A binder for this site on the large ribosomal subunit protein bL17, from Acidimicrobiia, has to satisfy several kinds of chemistry at once. Positively charged lysines and arginines lie among nonpolar patches on the helices, while a neighboring glycine-containing loop exposes its polar backbone. Each binder position poses a choice between pairing charges, making hydrogen bonds and covering greasy surface.

The target sequence: MPGRPSKSRRLGGSAAHQRSMLANLVASLVAAESIVTTEAKAKAMQPVAEKLITKARKGGLHNHRQIVAFLNDREIADKLISDIGPRYANRAGGCTRILRVGPRYGDNAPMVRIELV

The starting design, an 87-residue helical minibinder: PKEAVEELRELALEAMDFFDEPEFDEEKMQELKDKFYAILEKYGLELDEKEIEDLNSPELSKEELLDLIFDAWLNAIDMYEAEKAAQ

Here is the predicted structure of the unmutated complex.
């Protein structure tokens, strides 16, 4: 391969820890049970939140550890396991919904409310 | 590009399904790695050297692989949003 500089886009090495950003959004959803965010972020976080709620329904030490590892927040993991999991025990999925709020003032970002059903 | 975001999302959700399995499956682990490399190459996306070393490590755990895939997906979302806002 030639030794010239890469012209591809850089994904890695982010100090922002992009998974941490998503985990914080999910933690906020669990804590407040209804949050407003951009449509792009809500669509990204929704399947992750649904999977974490499913882990909370299954319960057990393994699932608790996985939730803590993903969220890096034991208090939110405890709420998922002790409160939210049992609350949705009769659902196979669809424990969250996205409601359109409208564009954000200033930059017109499409905003939505994502909440626990 | 938007398609890269979608492919990385699909891979991340697939990895979560595997991560949720109670049994270790080295064949699935390698399959996920192969798909990840293919997406990166297809769209000209780069990881830094530390992330590449981790991805190639024989000691890579399922959790570490999940972290790498999720970070790539979420970084791709940020790049797409920044490009869209710059237009």
């Amino acid at each position: 391969m030639p030794g010239r500089p890469s012209k591809s886009r850089r994904l890695g090495g982010s100090a922002a820890h992009q998974r941490s950003m998503l985990a914080n959004l999910v933690a906020s959803l669990v804590a407040a049970e209804s949050i407003v965010t951009t449509e792009a972020k809500a669509k990204a976080m929704q399947p992750v939140a649904e999977k974490l709620i499913t882990k909370a329904r299954k319960g057990g030490l393994h699932n608790h550890r996985q939730i803590v590892a993903f969220l890096n927040d034991r208090e939110i993991a405890d709420k998922l396991i002790s409160d939210i999991g049992p609350r949705y025990a009769n659902r196979a999925g669809g424990c969250t919904r996205i409601l359109r709020v409208g564009p954000r003032y200033g930059d017109n970002a499409p905003m939505v409310r994502i909440e626990l059903v | 590009p938007k398609e890269a975001v979608e492919e990385l999302r699909e891979l991340a959700l697939e990895a979560m399904d595997f991560f949720d399995e109670p049994e270790f499956d080295e064949e699935k682990m390698q399959e996920l790695k192969d798909k990840f490399y293919a997406i990166l190459e297809k769209y000209g996306l780069e990881l830094d050297e530390k992330e590449i070393e981790d991805l190639n490590s024989p000691e890579l755990s399922k959790e570490e692989l999940l972290d790498l895939i999720f970070d790539a997906w979420l970084n791709a979302i940020d790049m797409y949003e920044a490009e869209k806002a710059a237009q």

All structures and binding changes here are computed rather than measured, and reflect how a structure prediction model rates each variant's interface. Each design is compared with the parent sequence, meaning the best one so far.

## Design 1: D20->M

D20->M, in the binder's first helix, is predicted to be strongly beneficial. The aspartate forms salt bridges with target K55 and K58, whereas methionine lies against target K55, Q66 and F70. Covering this partly nonpolar patch with a long, flexible side chain appears to be worth more than the charge pairs. M20 is carried forward.

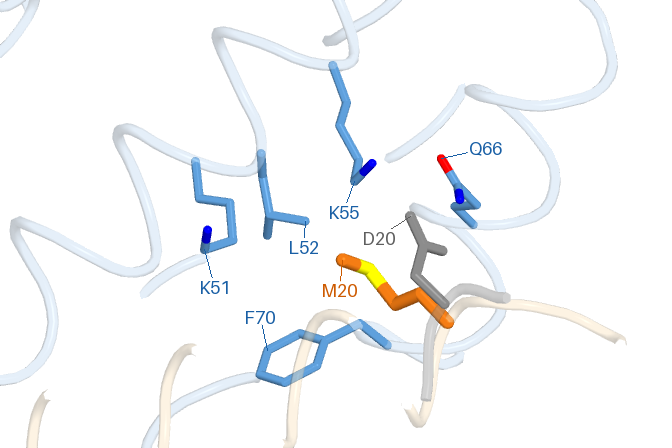
D20->M near target K55, Q66 and F70, with the old binder overlaid on the new pose, the old side chain gray, the new one orange and target residues blue. Dashes in these pictures mark polar contacts in a single prediction; the text follows the consensus of the predictions, so the two can differ.

## Design 2: E63->P and A76->S

Together, E63->P and A76->S in binder helix 4 are predicted to be neutral. Proline gives up the salt bridge to target R19, and serine, like alanine, only grazes target L11. That salt bridge seems dispensable here. The parent sequence stays.

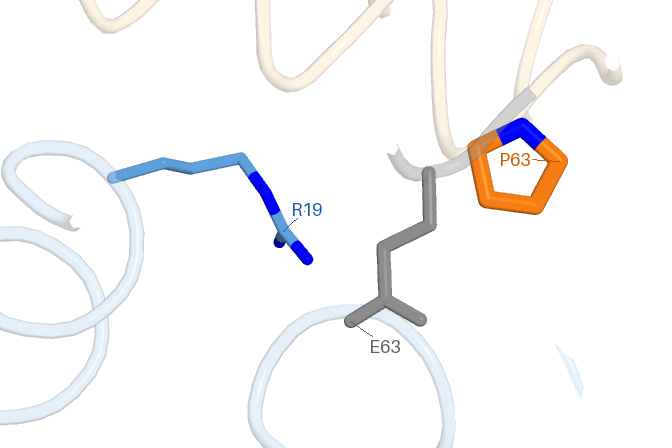
E63->P beside target R19.

## Design 3: M20->I

With M20->I, the binder ranks worse. Isoleucine still meets target K55 and Q66 and adds a backbone hydrogen bond to Q66, but no longer reaches target F70. Design 2 loses that same contact without penalty, so the shorter, branched side chain may fit the whole patch less well. Methionine is retained.

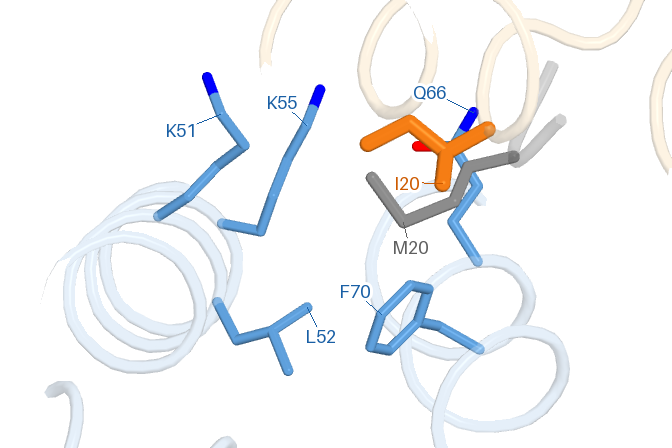
M20->I among target K51, L52, K55, Q66 and F70.

## Design 4: D71->A

The helix 4 substitution D71->A leaves the ranking about the same. Aspartate touches target A16 and hydrogen bonds to the backbone of Q18, while alanine rests against A15 and Q18. A small nonpolar contact apparently serves as well as the polar one, and the parent sequence is unchanged.

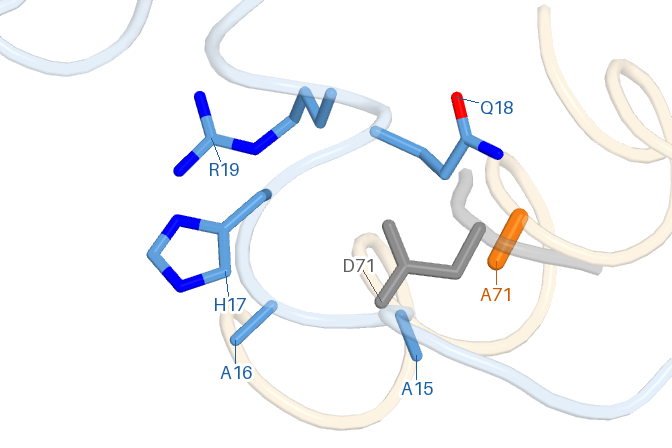
D71->A alongside target residues A15 to R19.

## Design 5: E21->Y and F70->E

Combining E21->Y and F70->E is expected to reduce affinity sharply, and both are dropped. The variant cannot be placed reliably on the target, so only the old contacts offer clues. Binder E21, in a loop, merely brushes target Q66, but binder F70 in helix 4 nestles among target R19, L22, V48 and F70. A charge in that largely hydrophobic pocket is the likelier problem, though neither substitution is tested alone.

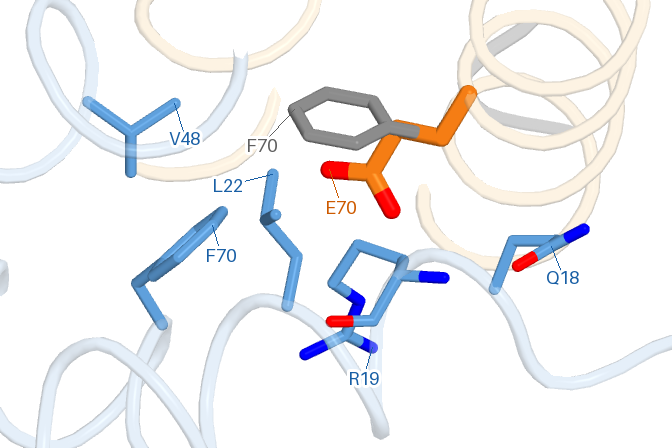
Binder F70->E, overlaid on the earlier pose, near target R19, L22, V48 and F70.

## Design 6: D71->F

D71->F ranks far better and joins the parent sequence. The hydrogen bond to the target's Q18 backbone gives way to a ring lying against S14, A15 and Q18. Since alanine makes no difference here, the benefit probably comes from the ring's broad surface more than from removing a charge.

The pose also shifts: binder F19 and E63 settle against target R19, while binder D67 loses its salt bridge there and meets target H17. Some of the gain may come from this rearrangement.

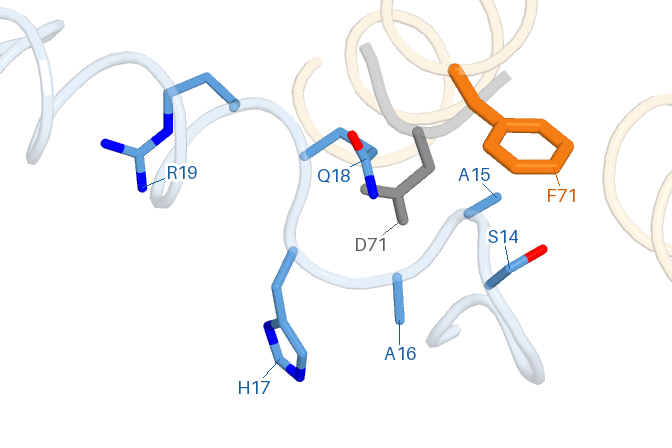
D71->F beside the target stretch from S14 to R19.

## Design 7: E51->Q and E64->D

The pair E51->Q and E64->D is predicted to be strongly deleterious. Position 51, in binder helix 3, only skims the target loop with either residue. In helix 4, E64 leans on target R10 and L11, and the shorter aspartate holds no steady contact. Lost reach at 64 could matter, as could lost negative charge at 51 near a basic target. Neither substitution is kept.

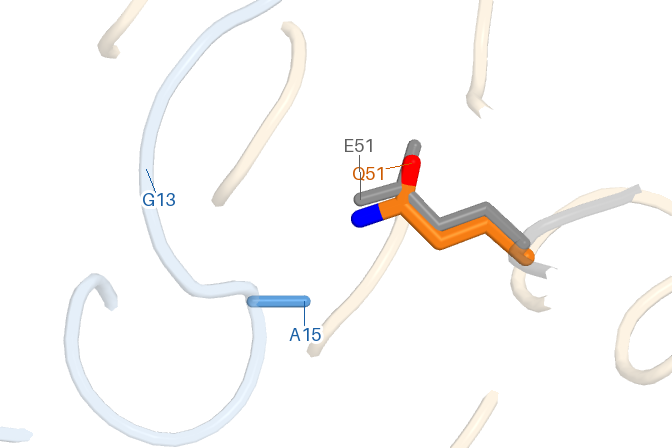
E51->Q near target G13 and A15, with the old binder overlaid on the new pose.

## Design 8: D78->E and E81->I

Toward the end of helix 4, D78->E and E81->I together are expected to enhance affinity. The longer E78 settles against target A40, which aspartate hardly reaches. Binder E81 forms a salt bridge with target K43 but also sits close to the negative E39, whereas isoleucine contacts E39 and A40 without a charge. Less repulsion and better coverage of A40 are both plausible causes, and both substitutions are carried forward.

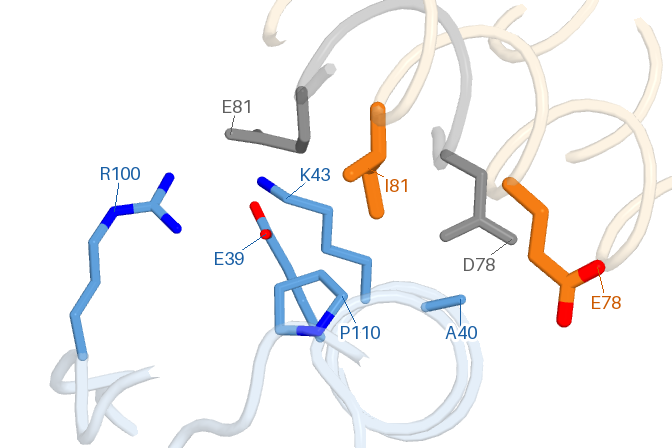
D78->E and E81->I with target E39, A40, K43, R100 and P110.

## Design 9: F71->D

Restoring aspartate with F71->D ranks worse. In the parent sequence, the ring now spans target L11 through A15 as well as Q18, and aspartate keeps only Q18. This supports the idea that broad coverage of the loop matters, and F71 stays.

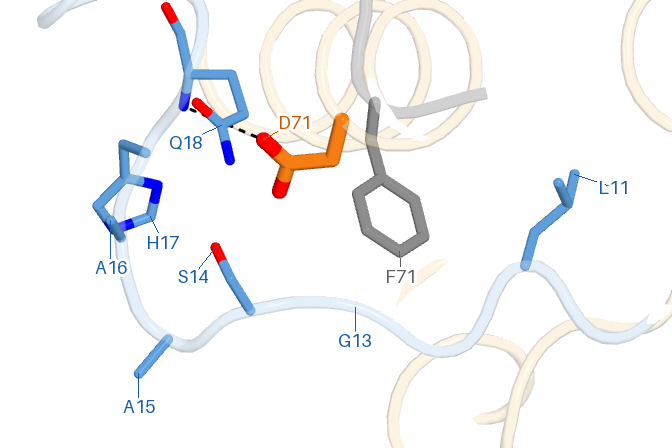
F71->D beside target L11 and residues G13 to Q18.

## Design 10: I77->L

I77->L, in helix 4, is predicted to be neutral. Both isomers cover target A40, K43 and A44, although binder E78 loses touch with A40 in the variant. This patch seems to accept either branching pattern. The parent sequence keeps isoleucine.

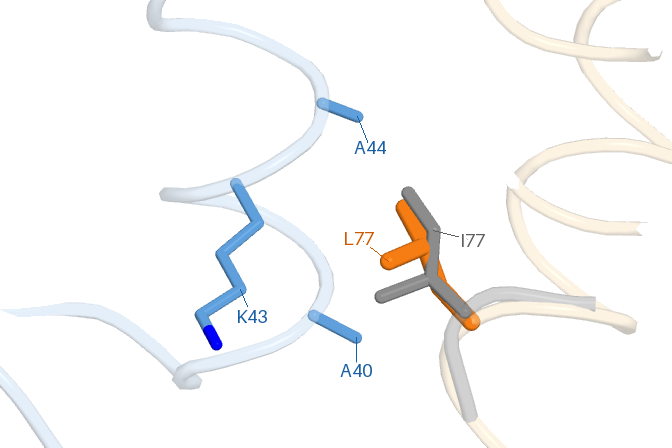
I77->L facing target A40, K43 and A44.

## Design 11: M20->Q and I77->V

A design carrying M20->Q and I77->V ranks far worse and is set aside. Glutamine touches target Q66 and hydrogen bonds to its backbone, but lacks methionine's contacts with target K55 and F70. Valine keeps target A40 while losing K43 and A44. Binder E46 also loses its backbone pairing with target R9. Nonpolar coverage thins at separate sites, so either substitution, or both, could be responsible.

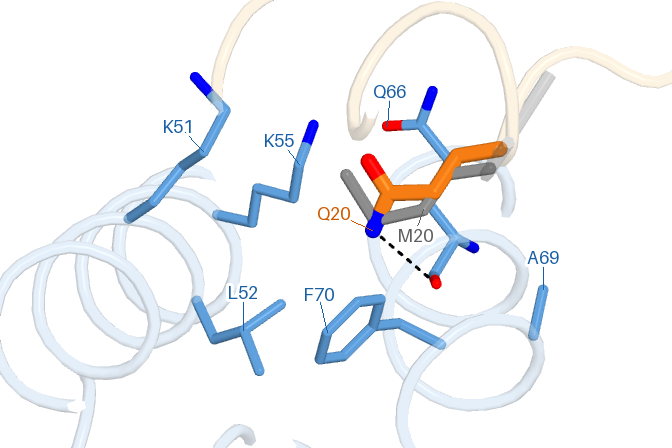
M20->Q near target K55, Q66, A69 and F70.

## Design 12: D67->N

D67->N, in helix 4, is expected to leave affinity about unchanged. Aspartate hydrogen bonds to the backbone of target H17, Q18 and R19, where the loop turns into a helix. Asparagine preserves the bonds to Q18 and R19, suggesting that a compact hydrogen-bonding group matters more than the charge. D67 remains in place.

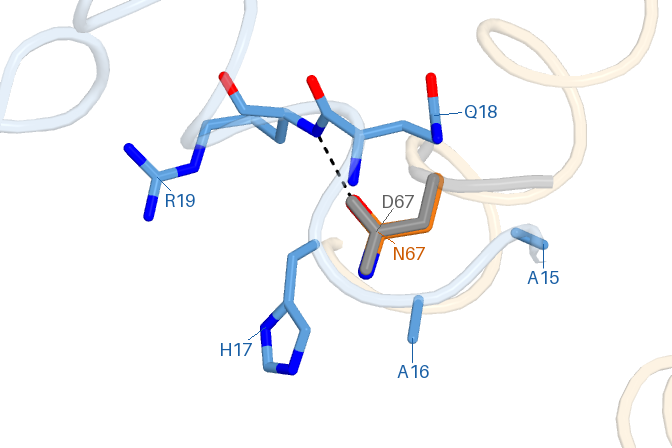
D67->N next to target residues A15 to R19.

## Design 13: D67->L

At the same position, D67->L is predicted to be strongly deleterious. Leucine touches target A15, Q18 and R19, but its side chain cannot hydrogen bond. Backbone NH groups at the start of a helix need partners, and covering them with hydrocarbon is probably costly. Binder E46 also loses its backbone bonds to target R9 and L11. The substitution is dropped.

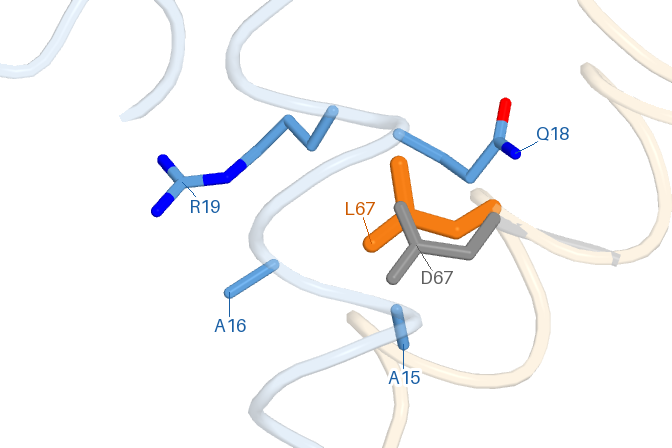
D67->L near target A15, A16, Q18 and R19, with the old binder overlaid on the new pose.

## Design 14: F70->L

The binder substitution F70->L ranks about level with the parent sequence and is not adopted. Leucine retains the contacts with target Q18, R19 and L22 while losing the one with target F70. An aromatic ring appears optional in this pocket, at least when another sizable hydrophobic group replaces it.

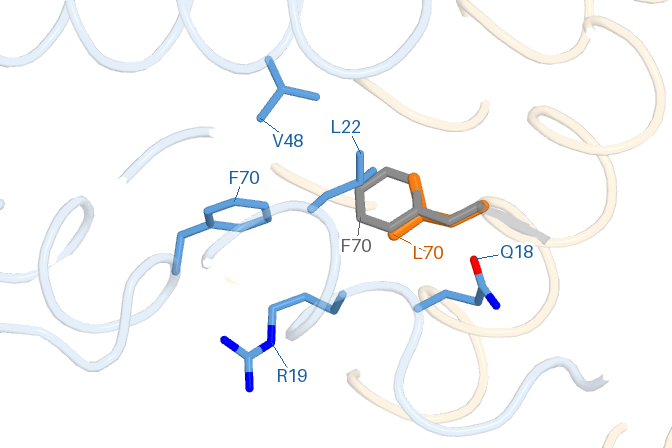
Binder F70->L among target Q18, R19, L22, V48 and F70.

## Design 15: D48->S

In a binder loop, D48->S is predicted to be neutral. The salt bridge to target R10 disappears, and serine finds no lasting partner. Water competes well for charged groups at a protein's surface, which may explain why this pair counts for little. The parent sequence stands.

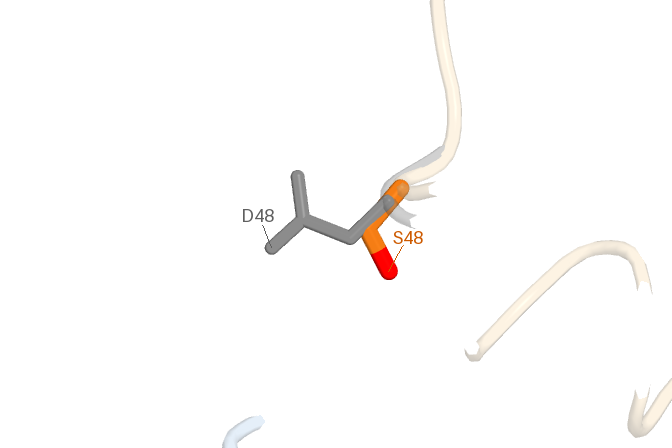
D48->S, with the old binder overlaid on the new pose and no target residue close enough to draw.

## Design 16: I77->Y

I77->Y is expected to reduce affinity. Tyrosine contacts target K43 but loses A40 and A44, which both isoleucine and leucine cover. Its large, flat ring probably sits poorly against these small residues on the target helix. I77 is retained.

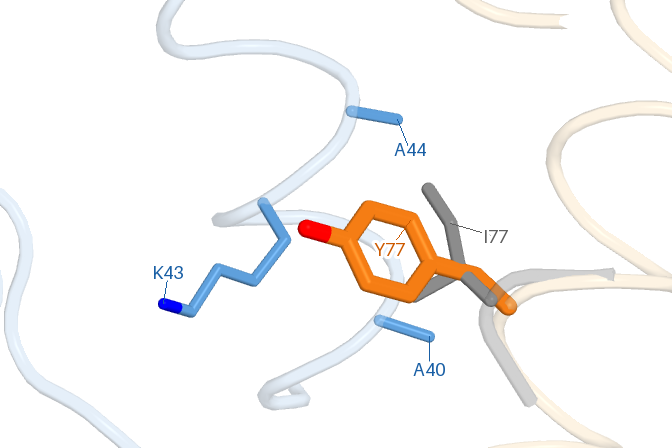
I77->Y beside target A40, K43 and A44.

## Design 17: D17->Q and D67->Y

With D17->Q and D67->Y, the binder ranks worse, and neither is kept. In helix 1, Q17 trades the salt bridge with target K51 for hydrogen bonds to K51 and K55. Binder Y67 touches target A15 and forfeits the backbone bonds to H17, Q18 and R19. The parallel with D67->L points to tyrosine, although a contribution from Q17 cannot be excluded.

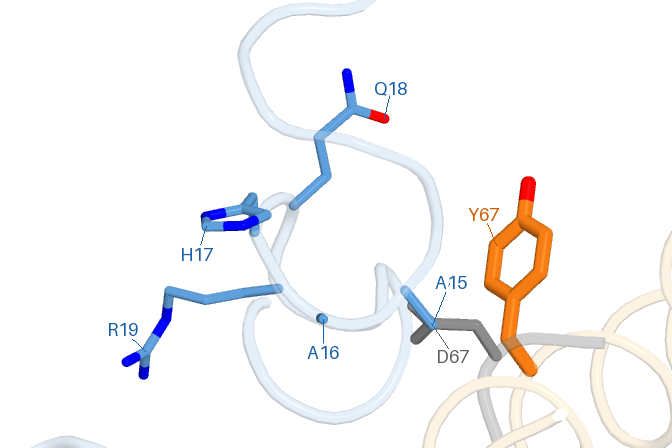
D67->Y alongside target residues A15 to R19.

## What this target wants

The best design overall carries D20->M, D71->F, D78->E and E81->I. It ranks far better than the start, and its interface is predicted with confidence.

Its sequence: PKEAVEELRELALEAMDFFMEPEFDEEKMQELKDKFYAILEKYGLELDEKEIEDLNSPELSKEELLDLIFFAWLNAIEMYIAEKAAQ

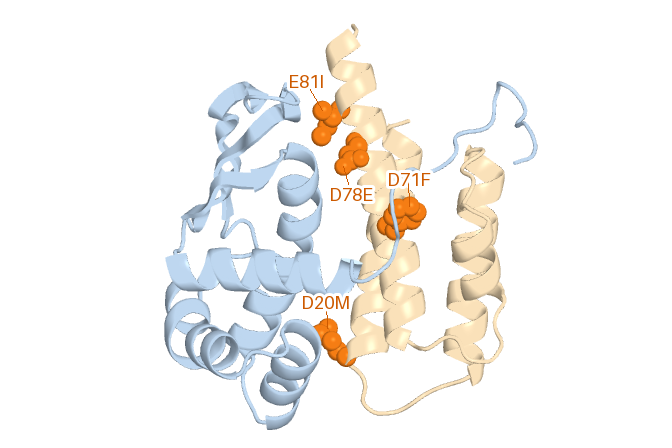
The final complex, with the target pale blue, the binder pale orange and side chains that differ from the start shown as orange spheres.

The predictions favor hydrophobic side chains shaped to each patch. On the binder, that means methionine at 20 against target K55, Q66 and F70, phenylalanine at 71 across the target loop, phenylalanine or leucine at 70 beside target L22, and isoleucine or leucine at 77 over target A40 and A44. Binder E78 and I81 are favored as a pair near target E39 and A40. Binder L13, M16 and W73 add nonpolar contacts around target V48, though they are never varied.

Polar chemistry appears most valuable where the target exposes backbone. The predictions favor aspartate or asparagine at binder position 67, and the best design also keeps binder E46 paired with the backbone of target R9 and L11. The salt bridges from binder positions 48 and 63 look expendable.

The predictions argue against leucine at binder position 67, tyrosine at 77, isoleucine at 20 and aspartate at 71. Less certainly, because the evidence comes from paired substitutions, they also discourage a negative charge at 70, tyrosine at 67, Q20 combined with V77, and Q51 combined with D64.